The target was a cupin domain-containing protein from Saliphagus: MTDREPVVRRESEVEYEGVDAAAGLRKGVLVDETDGAPTFALRRFTLEAGAEVPKHTNEVEHEQYVLDGEYVVGIEGDEHEVSAGDSLLIPAGAVHWYRNEGDEQGAFLCAVPNGNDEIELVE

The starting design was a 66-residue minibinder: RRLRRFAEEERRFIQRGGSYVARELRRRGVSREEVRAYAREVVREYDNDAAYAFADVVLNDFFNPV

Folding the sequences together gives this model.
Amino acid sequence: MTDREPVVRRESEVEYEGVDAAAGLRKGVLVDETDGAPTFALRRFTLEAGAEVPKHTNEVEHEQYVLDGEYVVGIEGDEHEVSAGDSLLIPAGAVHWYRNEGDEQGAFLCAVPNGNDEIELVE
Amino acid sequence: RRLRRFAEEERRFIQRGGSYVARELRRRGVSREEVRAYAREVVREYDNDAAYAFADVVLNDFFNPV
Repeated sequence: MTDREPVVRRESEVEYEGVDAAAGLRKGVLVDETDGAPTFALRRFTLEAGAEVPKHTNEVEHEQYVLDGEYVVGIEGDEHEVSAGDSLLIPAGAVHWYRNEGDEQGAFLCAVPNGNDEIELVE
Repeated sequence: RRLRRFAEEERRFIQRGGSYVARELRRRGVSREEVRAYAREVVREYDNDAAYAFADVVLNDFFNPV
């Protein structure tokens, strides 16, 4: 179909799935390339009370906005307490991790660039 | 309206499929270059929007898990 079709995905229609590397972390893809979004994917994560996401890296930068809760994000050896309303930039390749030591679920939006360059580098 | 729902379900199916493949490639320890080659081959072989979207999901989930 055309890339120009609008999409409005209702919160109740978002399918959340666990992330293998981290118990208590769930991922919902809000809109992405499968919807015709050509530049980046918008994702929402929930991080249960007591959950930890171990150290890892991503190929691209992450831009995040904290929707709910209060938790700790480690980035390249520094720890950052974040809460609803905060914004983050996690640079491409930066080692990072998350820890929710609070009593309530945390949640954040995450925007990541699409893999277009990897696919279209032929020629 | 019913066609819109069907199309939406198809998009979600592609998304889940790509995510599943990304997890399997990671579990099997497939090299980063081989994952990129796989994604390019999918697009080359099928050359349509669904294949492109599927390949993008695979790359996104494999290389950018969180």

The site took in several kinds of target surface: an acidic stretch from D32 to D35, strands bearing L25, V29, R43, F45, Y98 and F108, a loop from H56 to V60, and a C-terminal tail carrying D117 and I119. All structures and changes in binding described here were computed, and none was measured experimentally.

The first variant carried N60->Q in the binder's third helix. The starting design could not be placed reliably on the target, so N60 had no assignable partners. The variant was a poorer predicted binder, and its own placement was too uncertain to suggest why.

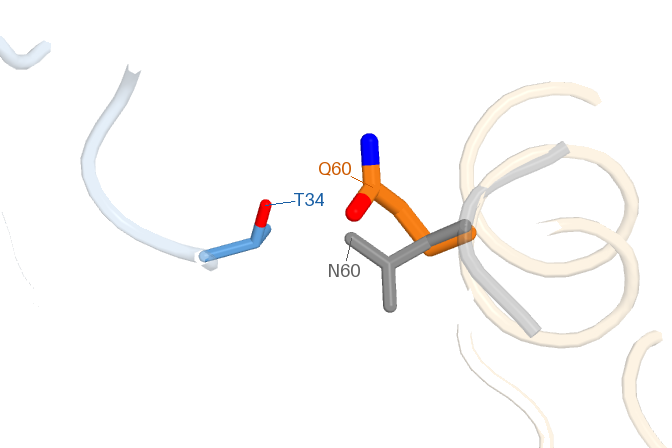
N60->Q near target T34, with the old binder laid onto the new pose, the old side chain in gray, the new one in orange and the target in blue. These views use one predicted model apiece and draw its polar contacts as dashes; the discussion ignores those that don't recur across predictions.

R12->H, again on the starting design, replaced a first-helix arginine whose contacts were likewise unknown. Predicted binding was weaker, and no dependable binding mode emerged.

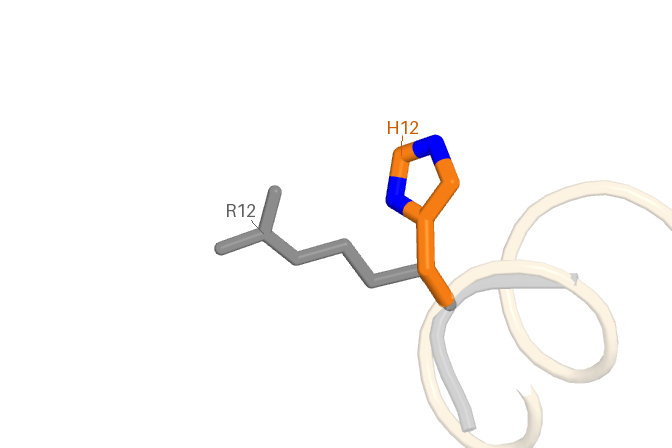
R12->H with the binders superposed and no target residue near enough to draw.

R12->M put a flexible, uncharged side chain at the same position. This was also expected to hurt, and the docking stayed uncertain. Both substitutions removed a positive charge, which might matter against so acidic a target, but there were no contacts to check that against.

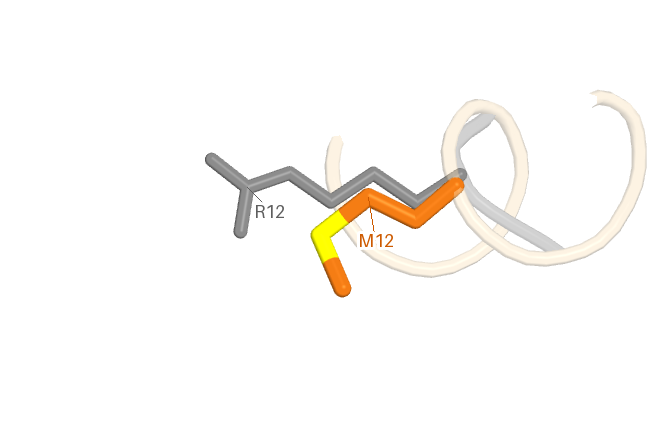
R12->M with the binders superposed and no target residue within drawing range.

Q15->L + N60->Q changed the first and third helices of the starting design, where neither residue had defined partners. The pair was predicted to bind better and became the incumbent, the design on which further substitutions were made. The binder now had a credible position, with L15 against target V29 and Q60 hydrogen-bonded to the backbone of target P113. Since N60->Q alone had been unfavorable, the hydrophobic contact between leucine and valine was the likelier cause.

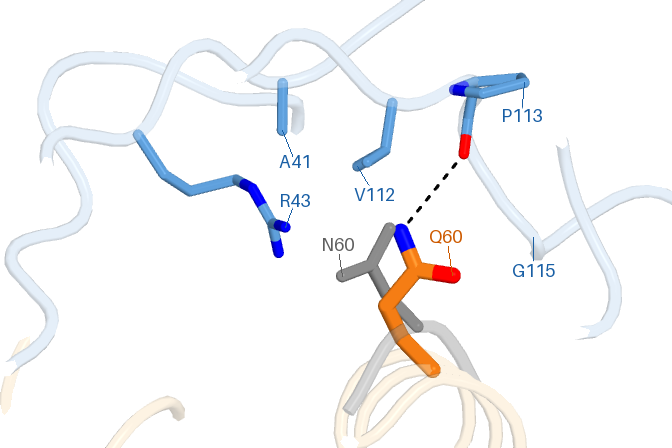
N60->Q among target A41, R43, V112, P113 and G115.

In R2->S + R27->Q, the first arginine lay in the binder's N-terminal loop against target P38, while the second, in the first helix, only grazed target D20. Predicted binding was essentially unchanged, and the incumbent stayed. S2 had no lasting partner, Q27 hydrogen-bonded to target D20, and binder R36 met target E118. Either these contacts mattered little or the gains offset the loss.

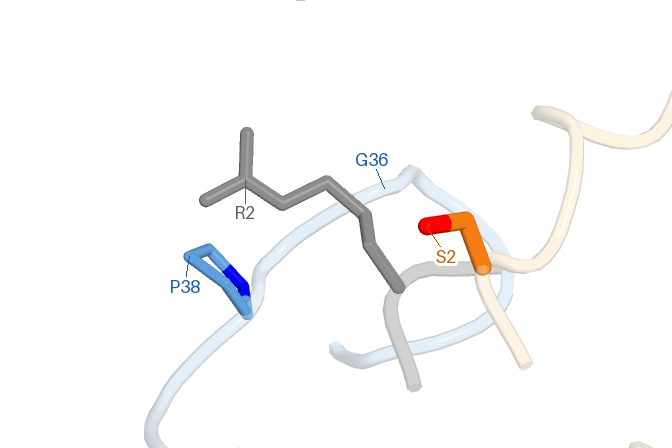
R2->S beside target G36 and P38.

L3->P + V57->N replaced a loop leucine that touched target E33 and a third-helix valine with no persistent target contact. This was a better predicted binder and was carried forward. P3 lay across target E33, G36, A37 and P38, while N57 remained unengaged. Elsewhere, binder R36 and R40 reached target E118 and the N64 backbone bonded to target R43, though R5 lost its bond to target P6. Proline may have stiffened the loop in a suitable shape, but neither substitution was tested alone.

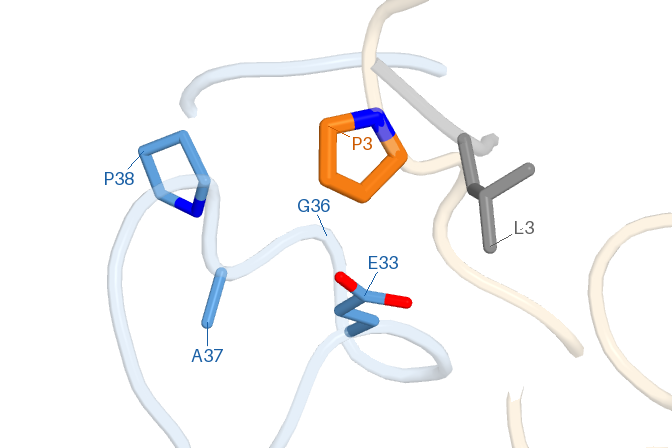
L3->P alongside target E33, G36, A37 and P38.

L15->Q + Q60->N restored the starting residues where L15 rested on target V29 and Q60 now just brushed target V112, P113 and N114. Predicted binding was reduced. Q15 still touched V29 and added hydrogen bonds to target D32 and T34, while N60 made only glancing contact. Binder R11, however, lost its salt bridge to target D32 and its packing against D35, suggesting that the glutamine competed with it for the acidic stretch.

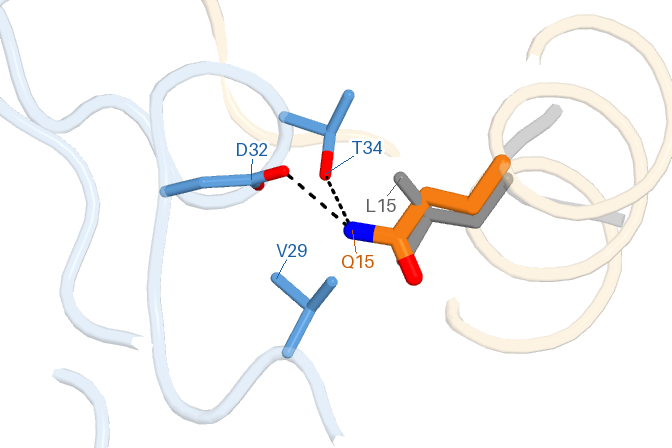
L15->Q with target V29, D32 and T34.

L15->Y + N64->I altered the same leucine and an asparagine in the binder's C-terminal loop. N64 had touched target N58 and hydrogen-bonded to target R43 and the backbone of E59 and V60. The variant was predicted to bind far worse. Y15 bonded to target D32 and T34, and again the R11 salt bridge to D32 disappeared. I64 shifted toward target A21, P54 and H56, and neighboring F63 lost its backbone pairing with target E59. Either disturbance could have been responsible.

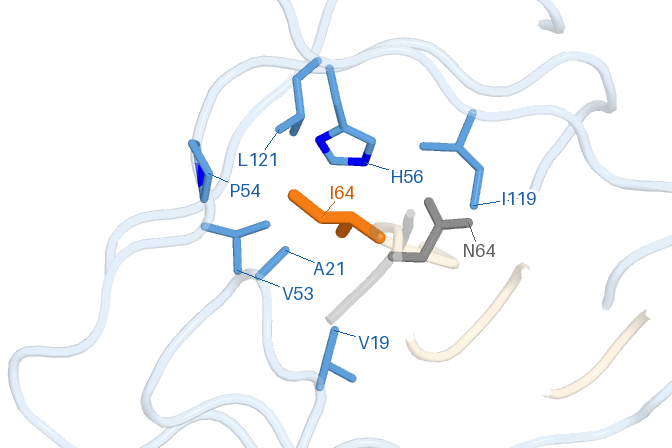
N64->I, with the binders superposed, among target V19, A21, V53, P54, H56, I119 and L121.

L15->Q alone then replaced the leucine lying on target V29. Predicted binding was much weaker. Q15 once more engaged target D32 and T34 as R11 lost its bridge to D32, and the links from binder R40 to target E118 and from N64 to target R43 also went. Leucine probably suited this position because it covered V29 without competing for the polar partners of R11. The contacts did not clearly explain why the drop was smaller when Q60->N came with it.

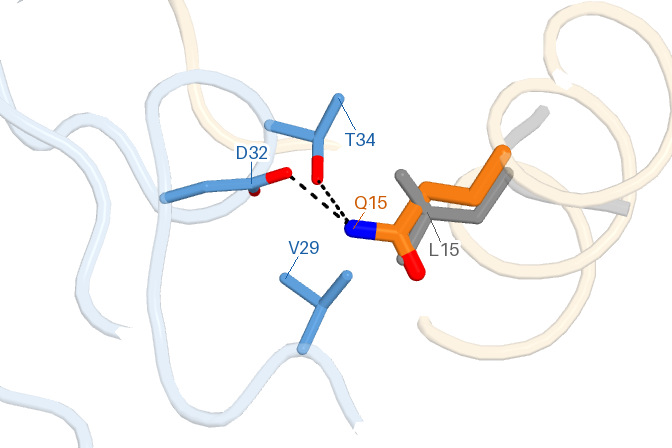
The single substitution L15->Q beside target V29, D32 and T34.

D56->R reversed the charge of a third-helix aspartate that sat close to the similarly charged target E33. Predicted binding improved, making this the incumbent. R56 formed salt bridges with target E33 and D117, lay against I119 and hydrogen-bonded to the backbone of N114. Turning repulsion into attraction was the natural explanation, helped by the long reach of arginine. Meanwhile, the backbone of binder V66 exchanged target H56 for H62 and Y98, and R40 let go of target E118.

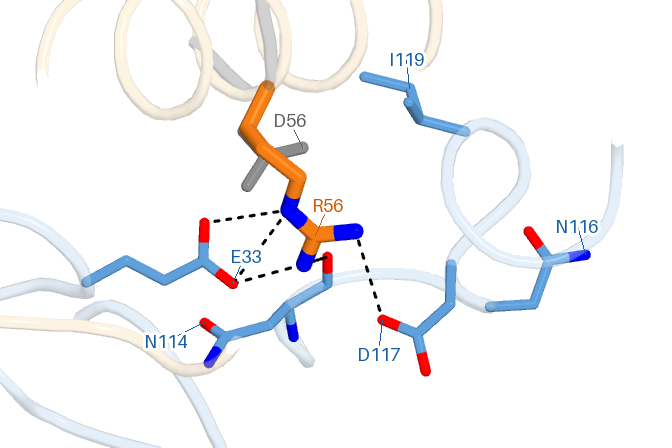
D56->R among target E33, N114, N116, D117 and I119.

P3->F + R40->Y put aromatic rings in place of the proline lying on target E33 and G36 to P38, and of a second-helix arginine that by now had no regular partner. The result was a far poorer predicted binder that could no longer be docked with confidence. Ring bulk or the lost charge may have contributed, but neither substitution could be singled out.

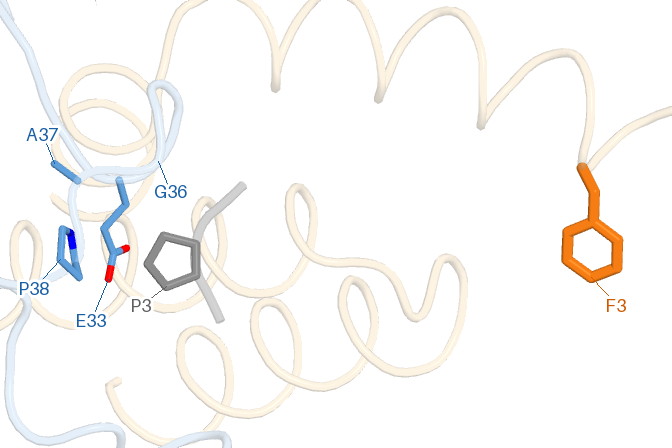
P3->F, with the variant laid onto the earlier pose, beside target E33, G36, A37 and P38.

R36->K shortened a second-helix residue that formed salt bridges with target E59 and E118. Predicted binding stayed about level, and the substitution was not kept. K36 made no sustained contact, and binder V66 lost its bonds to target H62 and Y98. The R36 bridges apparently added little, as is common for charge pairs on a protein surface.

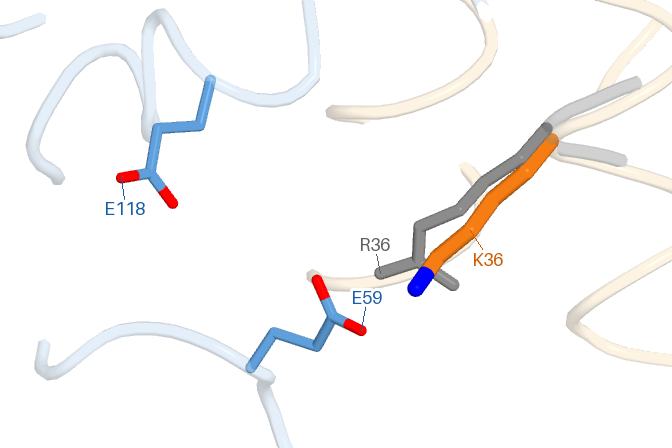
R36->K near target E59 and E118.

R11->K made the same exchange in the first helix. Although close to target R9, binder R11 bridged to target D32 and D35 and hydrogen-bonded to T34 and the backbone of V29. Here lysine was expected to hurt. It kept the salt bridges and the T34 bond but missed the V29 backbone, and new bridges from binder R12 and R16 to target E15 and E17 did not compensate. The position seemed to need the branched hydrogen-bonding group of arginine as well as its charge.

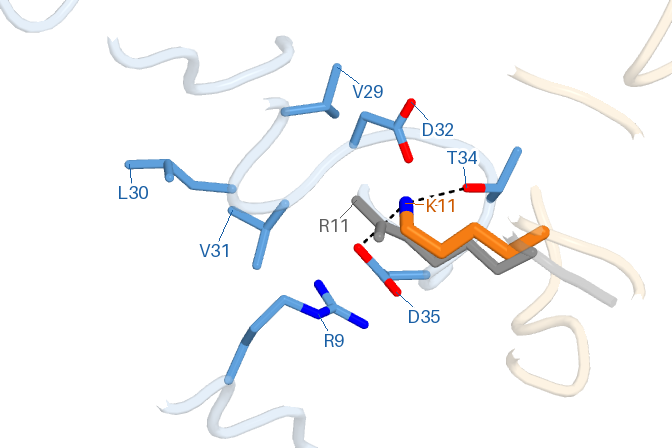
R11->K with target R9, V29, L30, V31, D32, T34 and D35.

E8->Q + R56->S neutralized a first-helix glutamate paired with target R9 and the arginine spanning target E33 and D117. The variant was predicted to bind worse. Q8 merely skimmed target E13, and S56 retained a hydrogen bond to target E33 without reaching the tail. Both positions had surrendered salt bridges, so either could account for the decline.

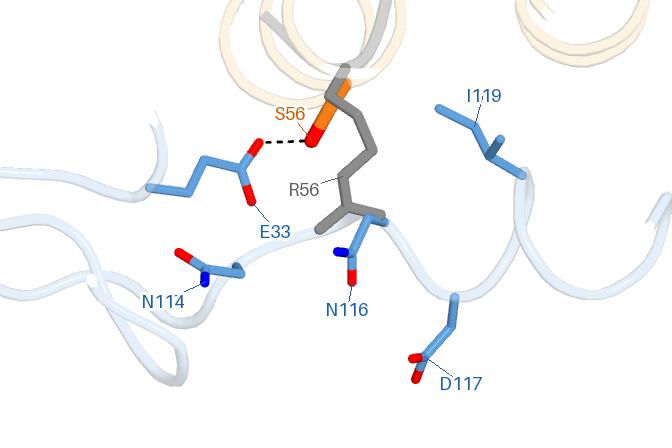
R56->S among target E33, N114, N116, D117 and I119.

R11->W placed an indole where arginine had tied together target V29, D32, T34 and D35. Predicted binding was sharply reduced, and the binder had no trustworthy placement. Tryptophan is bulky and cannot form salt bridges, which plausibly made it costlier than lysine.

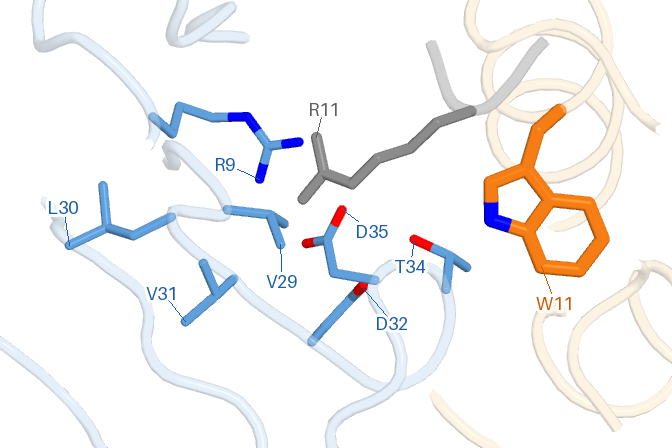
R11->W with target R9, V29, L30, V31, D32, T34 and D35.

P3->K + R32->G removed the proline against target E33 and G36 to P38, along with a second-helix salt bridge to target E59. There was no appreciable change in predicted binding, so the incumbent remained. Neither new residue held on to the target. The proline's contacts thus looked dispensable in this design, a reason for caution in crediting it with the earlier gain.

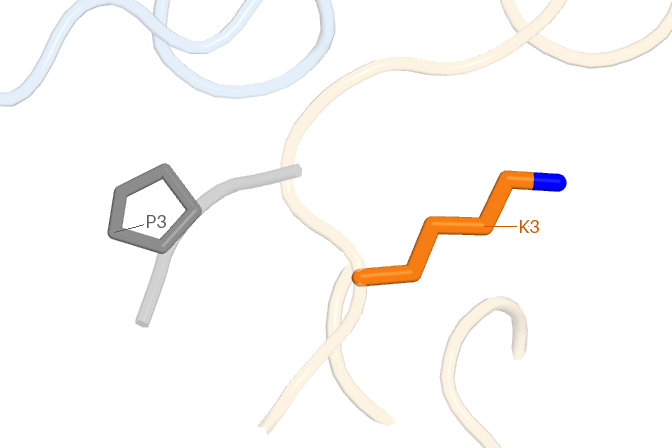
P3->K with the binders superposed and no target residue close enough to show.

F6->L + R56->F changed a loop residue that touched target T34 and paired with its backbone, together with the arginine bridging target E33 and D117. This was a poorer predicted binder. L6 preserved the T34 contacts, whereas F56 lay against target E33, N114 and D117 without polar bonds, and binder A39 lost touch with target I119. As with serine, the missing charge at 56 was the likelier cause, though it was not isolated.

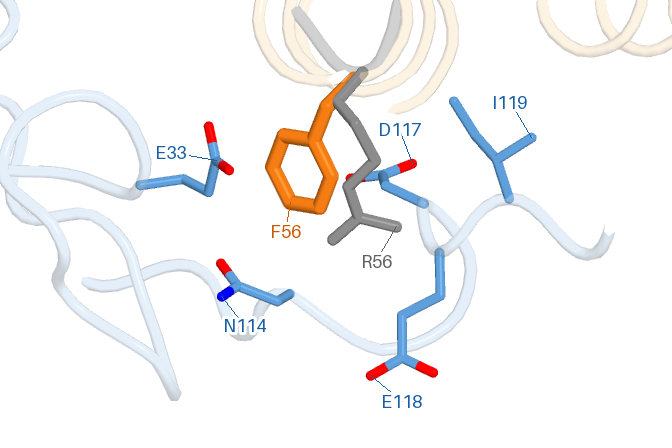
R56->F among target E33, N114, D117, E118 and I119.

P65->Y replaced a proline in the binder's C-terminal loop that made only light contact with target V19, F45, H56, T57 and N58. Predicted binding was stronger, and the variant became the incumbent. Y65 settled against target V19, L25, K27 and F45 and hydrogen-bonded to the backbone of E17, while its own backbone bonded to target R43. Binder V66 gained contact with target F108, and N64 moved from target N58 to V60. The ring probably covered a largely hydrophobic surface that proline was too small to fill.

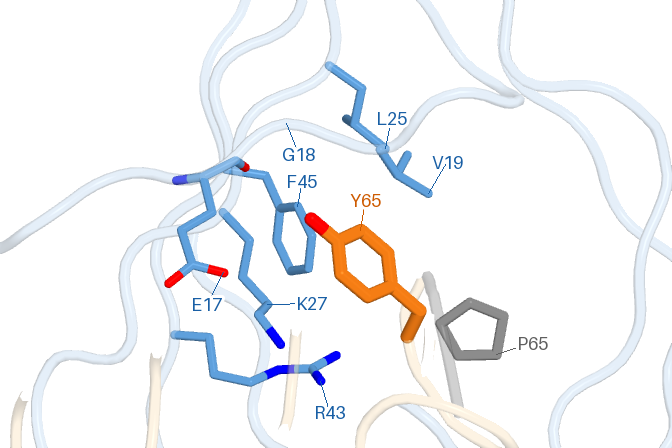
P65->Y among target E17, G18, V19, L25, K27, R43 and F45.

That variant was the best overall, a far better predicted binder than the start, with a confidently modelled interface. It carried L3->P + Q15->L + D56->R + V57->N + N60->Q + P65->Y.

Its sequence was: RRPRRFAEEERRFILRGGSYVARELRRRGVSREEVRAYAREVVREYDNDAAYAFARNVLQDFFNYV

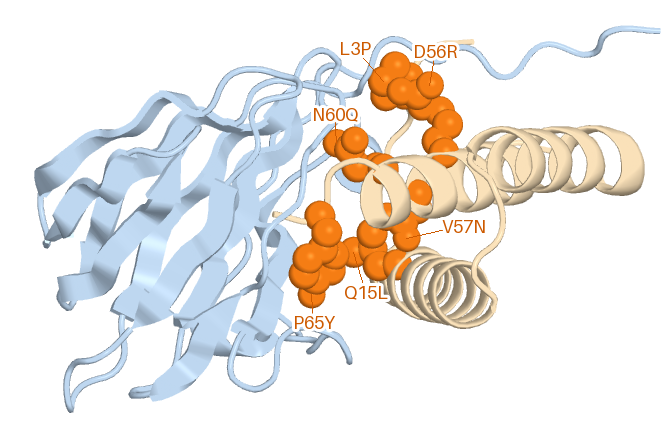
The whole final complex, with the target in pale blue, the binder in pale orange and the side chains that differ from the start as orange spheres.

Taken together, the predictions favored a binder that met this target's acidic patches with well-placed arginines and covered its strands with nonpolar side chains. Binder position 11 called for arginine specifically, to engage target D32, T34, D35 and the V29 backbone, with leucine nearby at 15 resting on V29. Position 56 favored a long, positive side chain reaching from target E33 toward the tail. At 65, tyrosine supplied both a ring for the surface around target L25 and F45 and a hydroxyl for hydrogen bonding. Binder F63, N64 and V66 held the chain around it, largely through hydrogen bonds involving backbone, although their individual contributions were not tested.

The predictions argued against an acid at binder position 56, lysine or tryptophan at 11, and hydrogen-bonding side chains at 15 that could compete for target D32. Less certainly, since they came in paired substitutions, they also disfavored neutral residues at 56 and isoleucine at 64. Binder positions 2, 27, 32 and 36 tolerated the changes tried, even where a salt bridge was lost, so a contact in the model was not in itself evidence that predicted binding depended on it.